Interviewer: What surface does the binder cover? The target is a type IV Mrr restriction endonuclease domain-containing protein from a Thermoprotei archaeon, and the binder is a nanobody, numbered sequentially along its chain.

Target: MKNLVVDLVAQELLKRGLSVERSKSISGVSGVEHVFDVVGVKDGEVVLAVDCLEGLADQTSIVSLWLKLFDTEISKYVLVVAGEISSEAERMIEEFEIKVLSFSADDVDGFSRSFEELLEVL

Starting nanobody: QVQLVESGGGLVQAGGSLRLSCAASGILLEFVATAWYRQDPGKQRALVARIIPGDITNYDDSVKGRFTISRDNAKNTVHLQMNSLKPEDTAVYYCNAYKLMKREHYWGQGTQVTVSS

Structure prediction before any mutation:
């Protein structure tokens, strides 16, 4: 499921003229290396990062992600959840204003439309 | 709406201490970048100290070892402990919060710190 999401994201980023890198390691200000599942690159700069979580996105997952985003200073970001989101994680996502999309293999076209729409407002 | 309110500034003798406080509403300081800036007349605001999620801190070289930034998550406040104060530390100090996803800075009204020799 994650591989399908990564492929769909990569296709859309390529269509928009970005270079795509998978499993991209980015150094944080702390010196810690962080990995993003997909990044779109233009003129040598990361213009979008995307991660996919499979299964339950819980509070711990969102806190870990948030610390990664601050340490890498990445603000153009989309989280794709292929599974469930706990009530606590939903509240954190809203508070942090993280852009989140749900993925289901039953509605690939719906995901692609939602991702395309989200890119227009990033 | 986000509001930041500074307190704790004032007049102090050189060698003394002050503790600045910044109370936040409409934003959780634990999950944003928070900083103290200073402004001298006719100059741009300059970073003094910063704390980000995960308790990573940065200090201007001129204050290292004398100033400490900290955050109290229960009270939703950030503090600047200013020790061994010098006349050169005299400035208006501003609390700042930065929302990463919005790329927006929020500022308090500022508090005057005056260090007499």
């Amino acid at each position: 499921m994650k591989n399908l999401v990564v492929d769909l994201v990569a296709q859309e980023l390529l269509k928009r003229g970005l270079s795509v890198e998978r499993s991209k390691s980015i150094s944080g200000v702390s010196g810690v290396e962080h990995v993003f599942d997909v990044v779109g690159v233009k003129d040598g700069e990361v213009v979008l990062a995307v991660d996919c979580l499979e299964g339950l996105a819980d509070q711990t997952s969102i806190v870990s992600l948030w610390l990664k985003l601050f340490d890498t200073e990445i603000s153009k970001y989309v989280l794709v959840v292929a599974g469930e989101i706990s009530s606590e994680a939903e509240r954190m996502i809203e508070e942090f204003e993280i852009k989140v999309l749900s993925f289901s293999a039953d509605d690939v076209d719906g995901f692609s439309r939602s991702f395309e729409e989200l890119l227009e407002v990033l | 709406q986000v509001q930041l309110v500074e307190s704790g500034g004032g007049l102090v003798q050189a060698g003394g201490s002050l503790r600045l406080s910044c109370a936040a509403s409409g934003i959780l300081l634990e999950f944003v970048a928070t900083a103290w800036y200073r402004q001298d007349p006719g100059k741009q605001r300059a970073l003094v100290a910063r704390i980000i999620p995960g308790d990573i801190t940065n200090y201007d070289d001129s204050v290292k070892g004398r100033f400490t930034i900290s955050r109290d998550n229960a009270k939703n406040t950030v503090h600047l402990q200013m020790n061994s104060l010098k006349p050169e530390d005299t400035a208006v100090y501003y609390c700042n919060a930065y929302k990463l996803m919005k790329r927006e800075h929020y500022w308090g009204q500022g508090t005057q710190v005056t260090v007499s020799s």

Designer: It covers a helical patch formed by the target's Trp66, Leu69, Phe70 and Phe96, bordered by loops carrying Glu73, Ser75 and Glu97. All structures and binding outcomes here are computed predictions, not measurements.

Interviewer: The starting nanobody is our reference. Is phenylalanine 31 to aspartate, with tyrosine 98 to glutamate, beneficial, detrimental or neutral?

Designer: Predicted to be highly detrimental. In CDR1, Phe31 lies against the target's Trp66 and Phe96. Asp31 forms a salt bridge with Arg91 but sits near the like-charged Glu95, while Glu98 in CDR3 meets Phe70. The pose shifts, and either acid may be unwelcome on this oily surface.

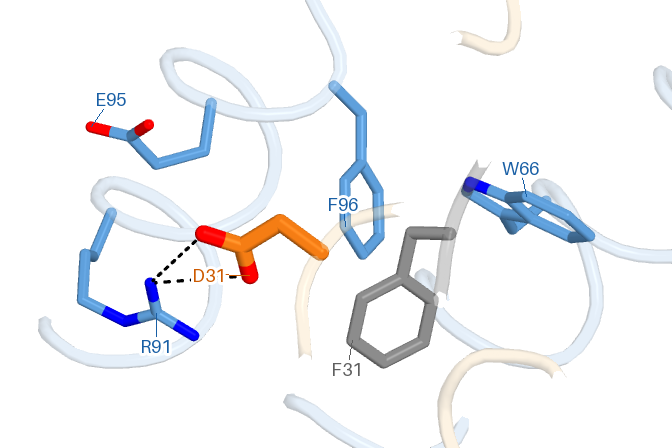
Phenylalanine 31 to aspartate, with the old side chain gray, the new one orange and the target's Trp66, Arg91, Glu95 and Phe96 blue. Each close-up shows one of several predicted models, with close polar atoms joined by dashes; the description keeps to bonds found in a majority of the models.

Interviewer: Does arginine 103 to glycine improve on the reference?

Designer: No, predicted binding is roughly equal, so the reference stands. This CDR3 arginine hydrogen-bonds to the target's Ser75 but lies near the positive Lys76. Glycine gives up both attraction and repulsion, which may cancel.

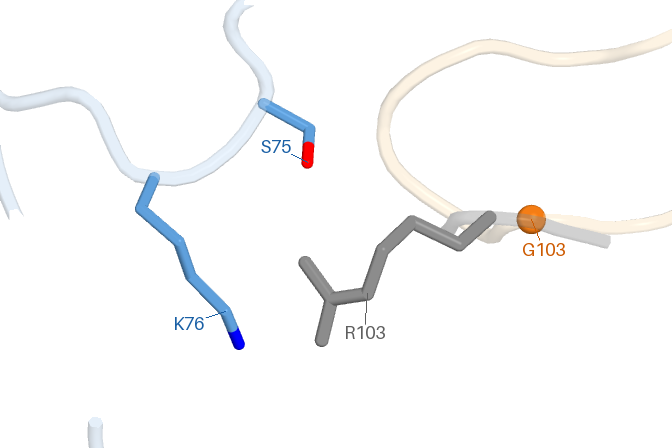
Arginine 103 to glycine beside the target's Ser75 and Lys76.

Interviewer: Does arginine 50 to proline, with proline 53 to glutamine, retain, exceed or fall short of the reference's binding?

Designer: It is predicted to fall far short. In the reference's CDR2, Arg50 pairs with the target's Glu73 and Pro53 rests on Phe70. The variant has no reliable pose to interpret, though moving a proline could distort the backbone.

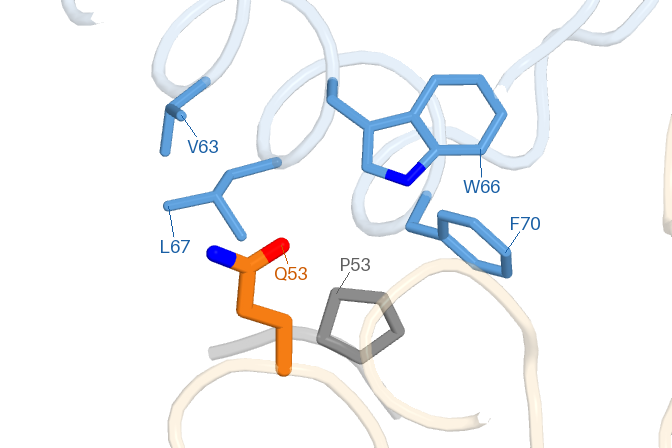
Proline 53 to glutamine, laid onto the earlier pose, with the target's Val63, Trp66, Leu67 and Phe70.

Interviewer: How does alanine 33 to phenylalanine alter the interaction?

Designer: The modelled interaction is greatly diminished. CDR1's Ala33 sits against the target's Phe70. The new ring also reaches Glu73, but the binder's Phe31 loses its backbone hydrogen bond to Trp66, and Met101 loses touch with that tryptophan. The space probably suits something small.

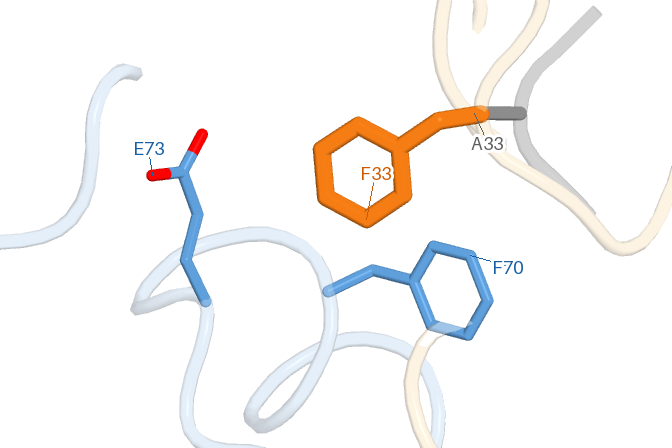
Alanine 33 to phenylalanine near the target's Phe70 and Glu73.

Interviewer: Take phenylalanine 31 to isoleucine with lysine 99 to arginine. Better binder, worse or equivalent?

Designer: A better predicted binder, and the new reference. Ile31 leaves the target's Trp66 and lies against Glu95 and Phe96. In CDR3, Arg99 forms a salt bridge with Glu97, which lysine only grazed. The pose shifts: the binder's Arg50 trades Glu73 for Phe70, and Ile52 gains Trp66 and Leu67. Either mutation could contribute.

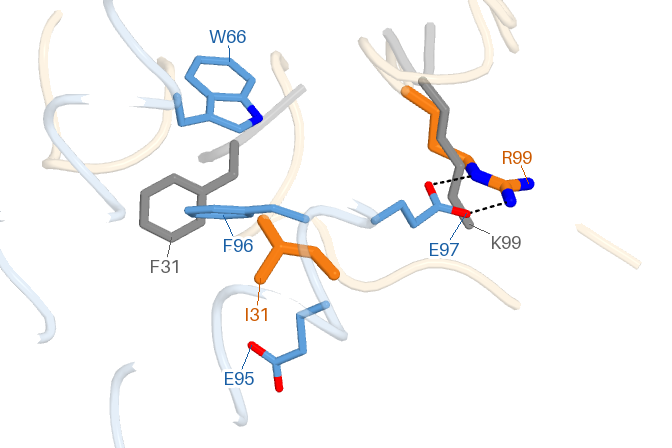
Phenylalanine 31 to isoleucine and lysine 99 to arginine, with the target's Trp66, Glu95, Phe96 and Glu97.

Interviewer: Does changing isoleucine 31 to phenylalanine tighten or loosen the complex?

Designer: It loosens the modelled complex, so isoleucine stays. The ring trades the target's Glu95 for Trp66, while the binder's Ile52 loses Trp66. In this background, isoleucine may leave CDR2 better access to that tryptophan.

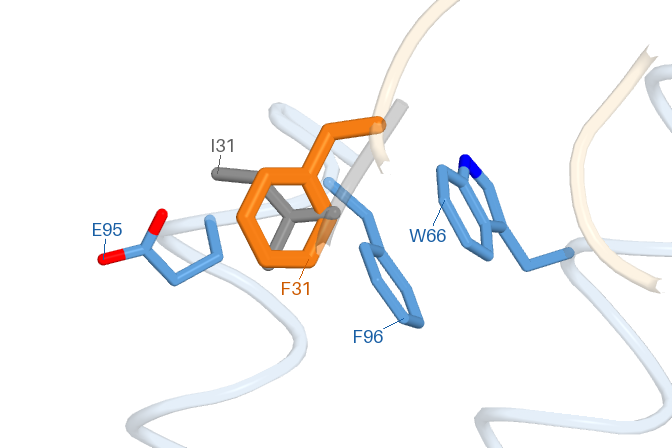
Isoleucine 31 to phenylalanine among the target's Trp66, Glu95 and Phe96.

Interviewer: How would you label arginine 50 to tyrosine with lysine 102 to arginine?

Designer: Beneficial in the prediction, and both carry into the new reference. Tyr50 keeps the contact with the target's Phe70, now with an aromatic ring. In CDR3, Arg102 adds a salt bridge to Glu97, which lysine merely touches in the previous reference. Both look chemically suitable, but their effects aren't separated.

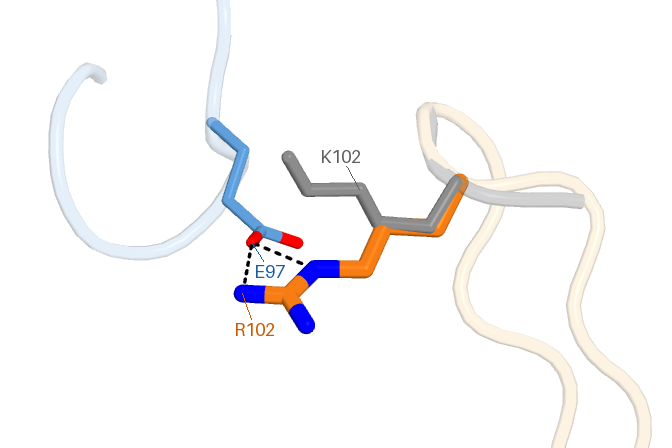
Lysine 102 to arginine beside the target's Glu97.

Interviewer: Is valine 32 to isoleucine, with alanine 33 to glutamine, an improvement?

Designer: No, a large predicted step backward. Position 32 in CDR1 goes from brushing the target's Trp66 to brushing Phe70. Gln33 still meets Phe70, but the pose shifts, taking the binder's Tyr50 off Phe70 and Ile52 off Trp66 and Leu67. Crowding at 33 would fit the earlier phenylalanine result, though Ile32 may share the blame.

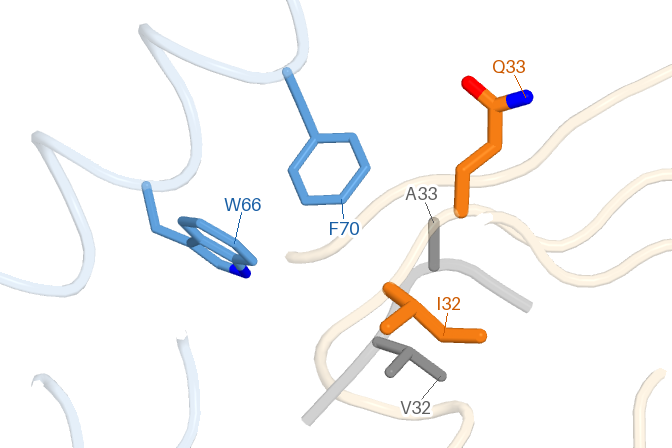
Alanine 33 to glutamine and valine 32 to isoleucine, with the target's Trp66 and Phe70.

Interviewer: Does valine 32 to alanine, with arginine 99 to lysine, match the reference?

Designer: Its predicted binding falls far short. Ala32 loses valine's faint contact with the target's Trp66, while Lys99 keeps the salt bridge to Glu97. Such small contact changes don't explain the drop.

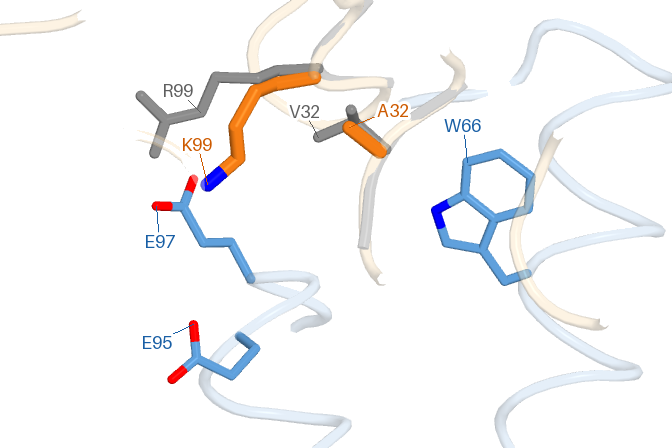
Arginine 99 to lysine and valine 32 to alanine, with the target's Trp66, Glu95 and Glu97.

Interviewer: What does valine 32 to tyrosine do to the interaction?

Designer: It sharply diminishes it in the prediction, leaving no dependable pose. Valine hardly reaches the target's Trp66, so I suspect a bulky ring disturbs the shape of CDR1.

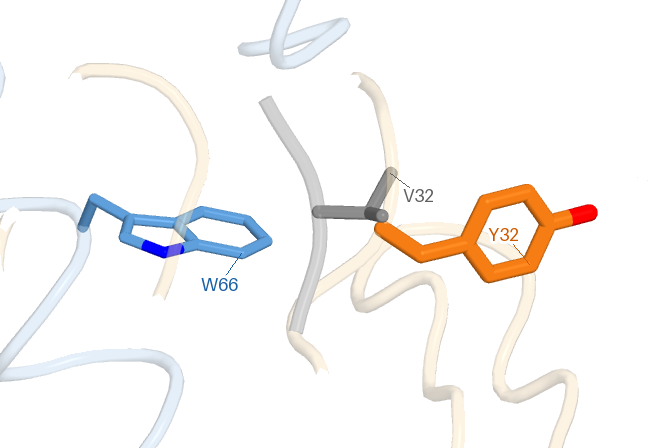
Valine 32 to tyrosine near the target's Trp66.

Interviewer: Do tyrosine 50 to tryptophan and isoleucine 52 to tryptophan make a better, worse or equivalent binder?

Designer: A much worse one, as modelled. Position 50 loses the target's Phe70 and finds no stable partner. Trp52 keeps Phe70 but exchanges Trp66 and Leu67 for Val29 and Asp71. Together, the large rings seem to overfill this part of the interface.

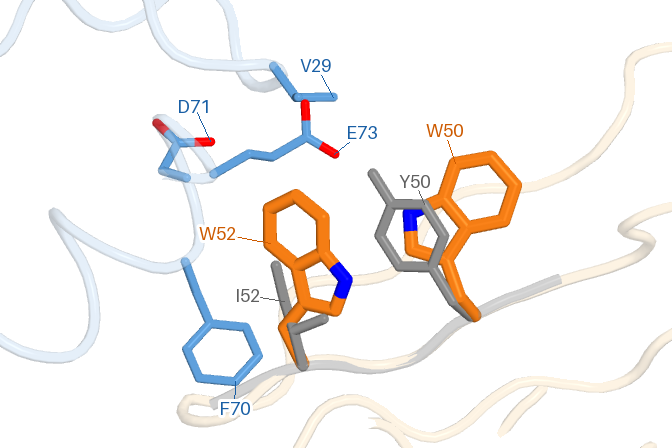
Isoleucine 52 and tyrosine 50 to tryptophan, with the old binder laid onto the new pose beside the target's Val29, Phe70, Asp71 and Glu73.

Interviewer: Does tyrosine 98 to phenylalanine, with leucine 100 to tyrosine, tighten or loosen the complex?

Designer: It is predicted to loosen it greatly, and no trustworthy pose emerges. In the reference, Tyr98 just skims the target's Phe70, whereas CDR3's Leu100 nestles against Trp66, Leu69 and Phe70. Tyrosine may be too large there, but neither mutation is isolated.

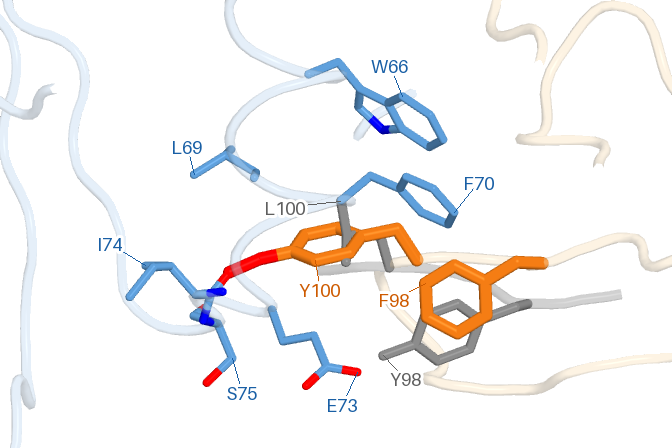
Leucine 100 to tyrosine and tyrosine 98 to phenylalanine, with the target's Trp66, Leu69, Phe70 and Glu73 to Ser75.

Interviewer: On the current reference, is isoleucine 31 to phenylalanine beneficial, detrimental or neutral?

Designer: Predicted to be beneficial, making it the new reference. The ring keeps the target's Glu95 and Phe96 and adds Arg91. Earlier, this same mutation turned toward Trp66 and fared worse. The background now includes Tyr50 and Arg102, so one or both apparently change how the ring settles.

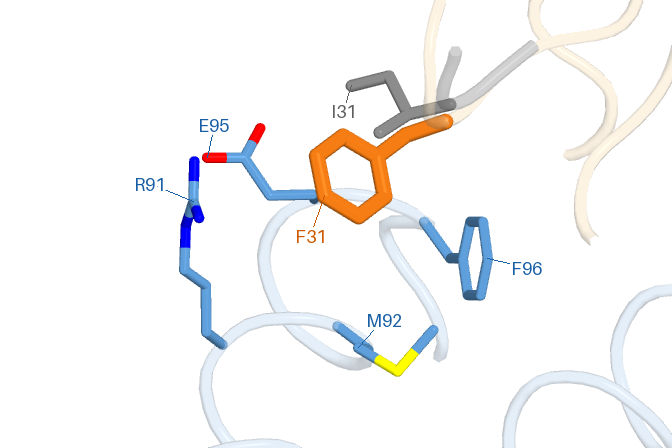
Isoleucine 31 to phenylalanine among the target's Arg91, Met92, Glu95 and Phe96.

Interviewer: Is phenylalanine 31 to tyrosine, with leucine 100 to glycine, an improvement?

Designer: No, predicted binding takes a big step backward. Tyr31 loses the target's Arg91, and Gly100 gives up Trp66, Leu69 and Phe70, only brushing Ser75. Removing leucine's hydrophobic contacts is the likelier cause, though tyrosine may contribute.

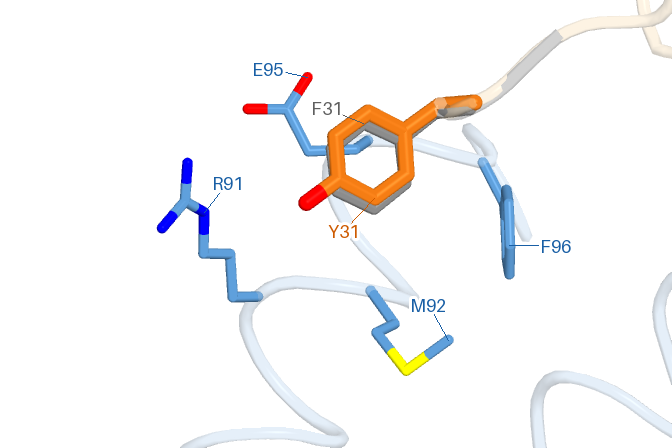
Phenylalanine 31 to tyrosine beside the target's Arg91, Met92, Glu95 and Phe96.

Interviewer: Does proline 53 to glycine, with tyrosine 98 to histidine, retain the reference's binding?

Designer: It falls well short in the prediction. Pro53 now rests against the target's Trp66 and Phe96, and glycine loses both. His98, like tyrosine, only skims Phe70. Losing proline's nonpolar surface and rigidity could explain it, but histidine isn't ruled out.

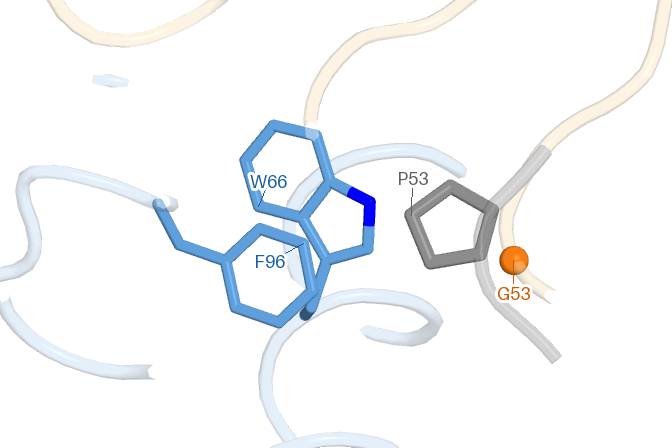
Proline 53 to glycine near the target's Trp66 and Phe96.

Interviewer: How does leucine 100 to isoleucine alter the interaction?

Designer: The predicted interaction is essentially unaltered, and leucine stays. Isoleucine meets the same Trp66, Leu69 and Phe70 on the target, suggesting that size and hydrophobicity matter more than branching.

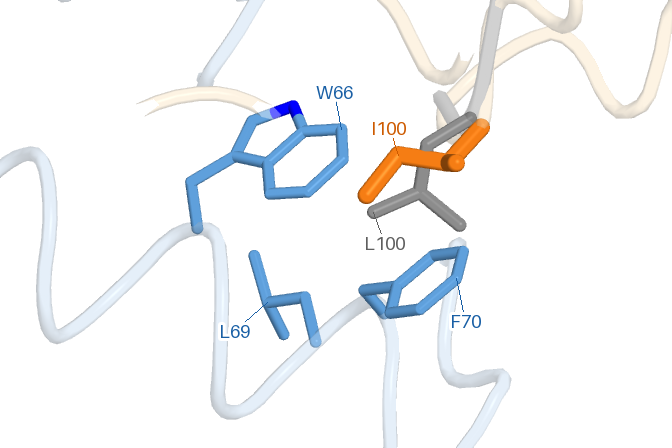
Leucine 100 to isoleucine against the target's Trp66, Leu69 and Phe70.

Interviewer: And valine 32 to alanine alone: better, worse or equivalent?

Designer: Predicted to be equivalent, so valine stays. Both only brush the target's Trp66. That casts suspicion on Lys99 in the earlier pairing, although that variant also had isoleucine at 31.

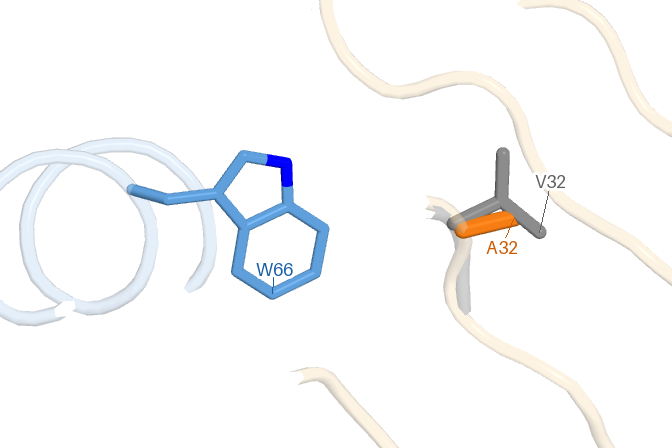
Valine 32 to alanine beside the target's Trp66.

Interviewer: Does isoleucine 52 to proline, with tyrosine 98 to tryptophan, tighten or loosen the complex?

Designer: It loosens the modelled complex considerably. Pro52 keeps the target's Trp66 and Leu67 but loses Phe70, which Trp98 now contacts. The binder's Ile56 also comes off Leu67. Proline may distort CDR2, or tryptophan may crowd it.

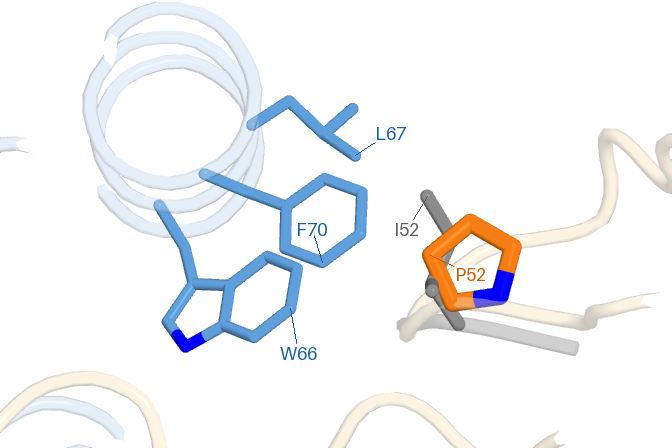
Isoleucine 52 to proline with the target's Trp66, Leu67 and Phe70.

Interviewer: Which design comes out best overall?

Designer: The one carrying arginine 50 to tyrosine, lysine 99 to arginine and lysine 102 to arginine, with Phe31 restored. Its modelled interface is confident, and it is predicted to bind far better than the start.

Final nanobody: QVQLVESGGGLVQAGGSLRLSCAASGILLEFVATAWYRQDPGKQRALVAYIIPGDITNYDDSVKGRFTISRDNAKNTVHLQMNSLKPEDTAVYYCNAYRLMRREHYWGQGTQVTVSS

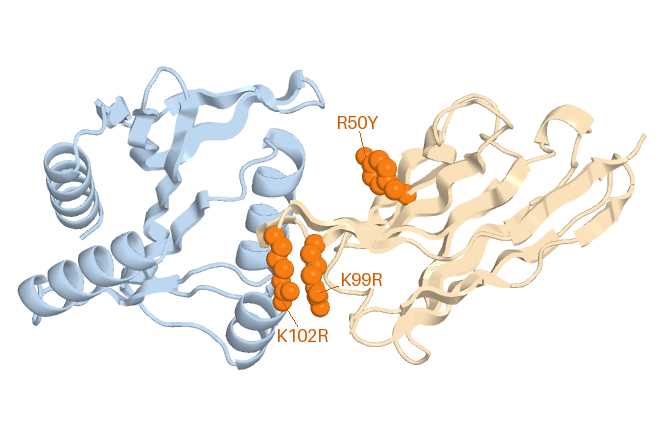
The whole final complex, with the target pale blue, the binder pale orange and side chains that differ from the start as orange spheres.

Interviewer: What does this target want from a binder?

Designer: The predictions favor a close hydrophobic fit over its Trp66, Leu67, Leu69, Phe70 and Phe96. On the binder, that means a small Ala33 and an aromatic Tyr50 against Phe70, Ile52, Pro53 and Ile56 along the helical patch, and leucine or isoleucine at 100. Position 31 suits a hydrophobic residue, with phenylalanine preferred once Tyr50 and Arg102 are present.

At the rim, they favor arginines at 99 and 102 near the target's Glu97, with Met101 alongside, while Arg103 looks dispensable in the starting design. Avoid enlarging 32 or 33. With less certainty, since these come from paired mutations, avoid acids at 31 and 98, tryptophans at 50 and 52, shifting CDR2's proline, glycine at 53 or 100, and tyrosine at 100.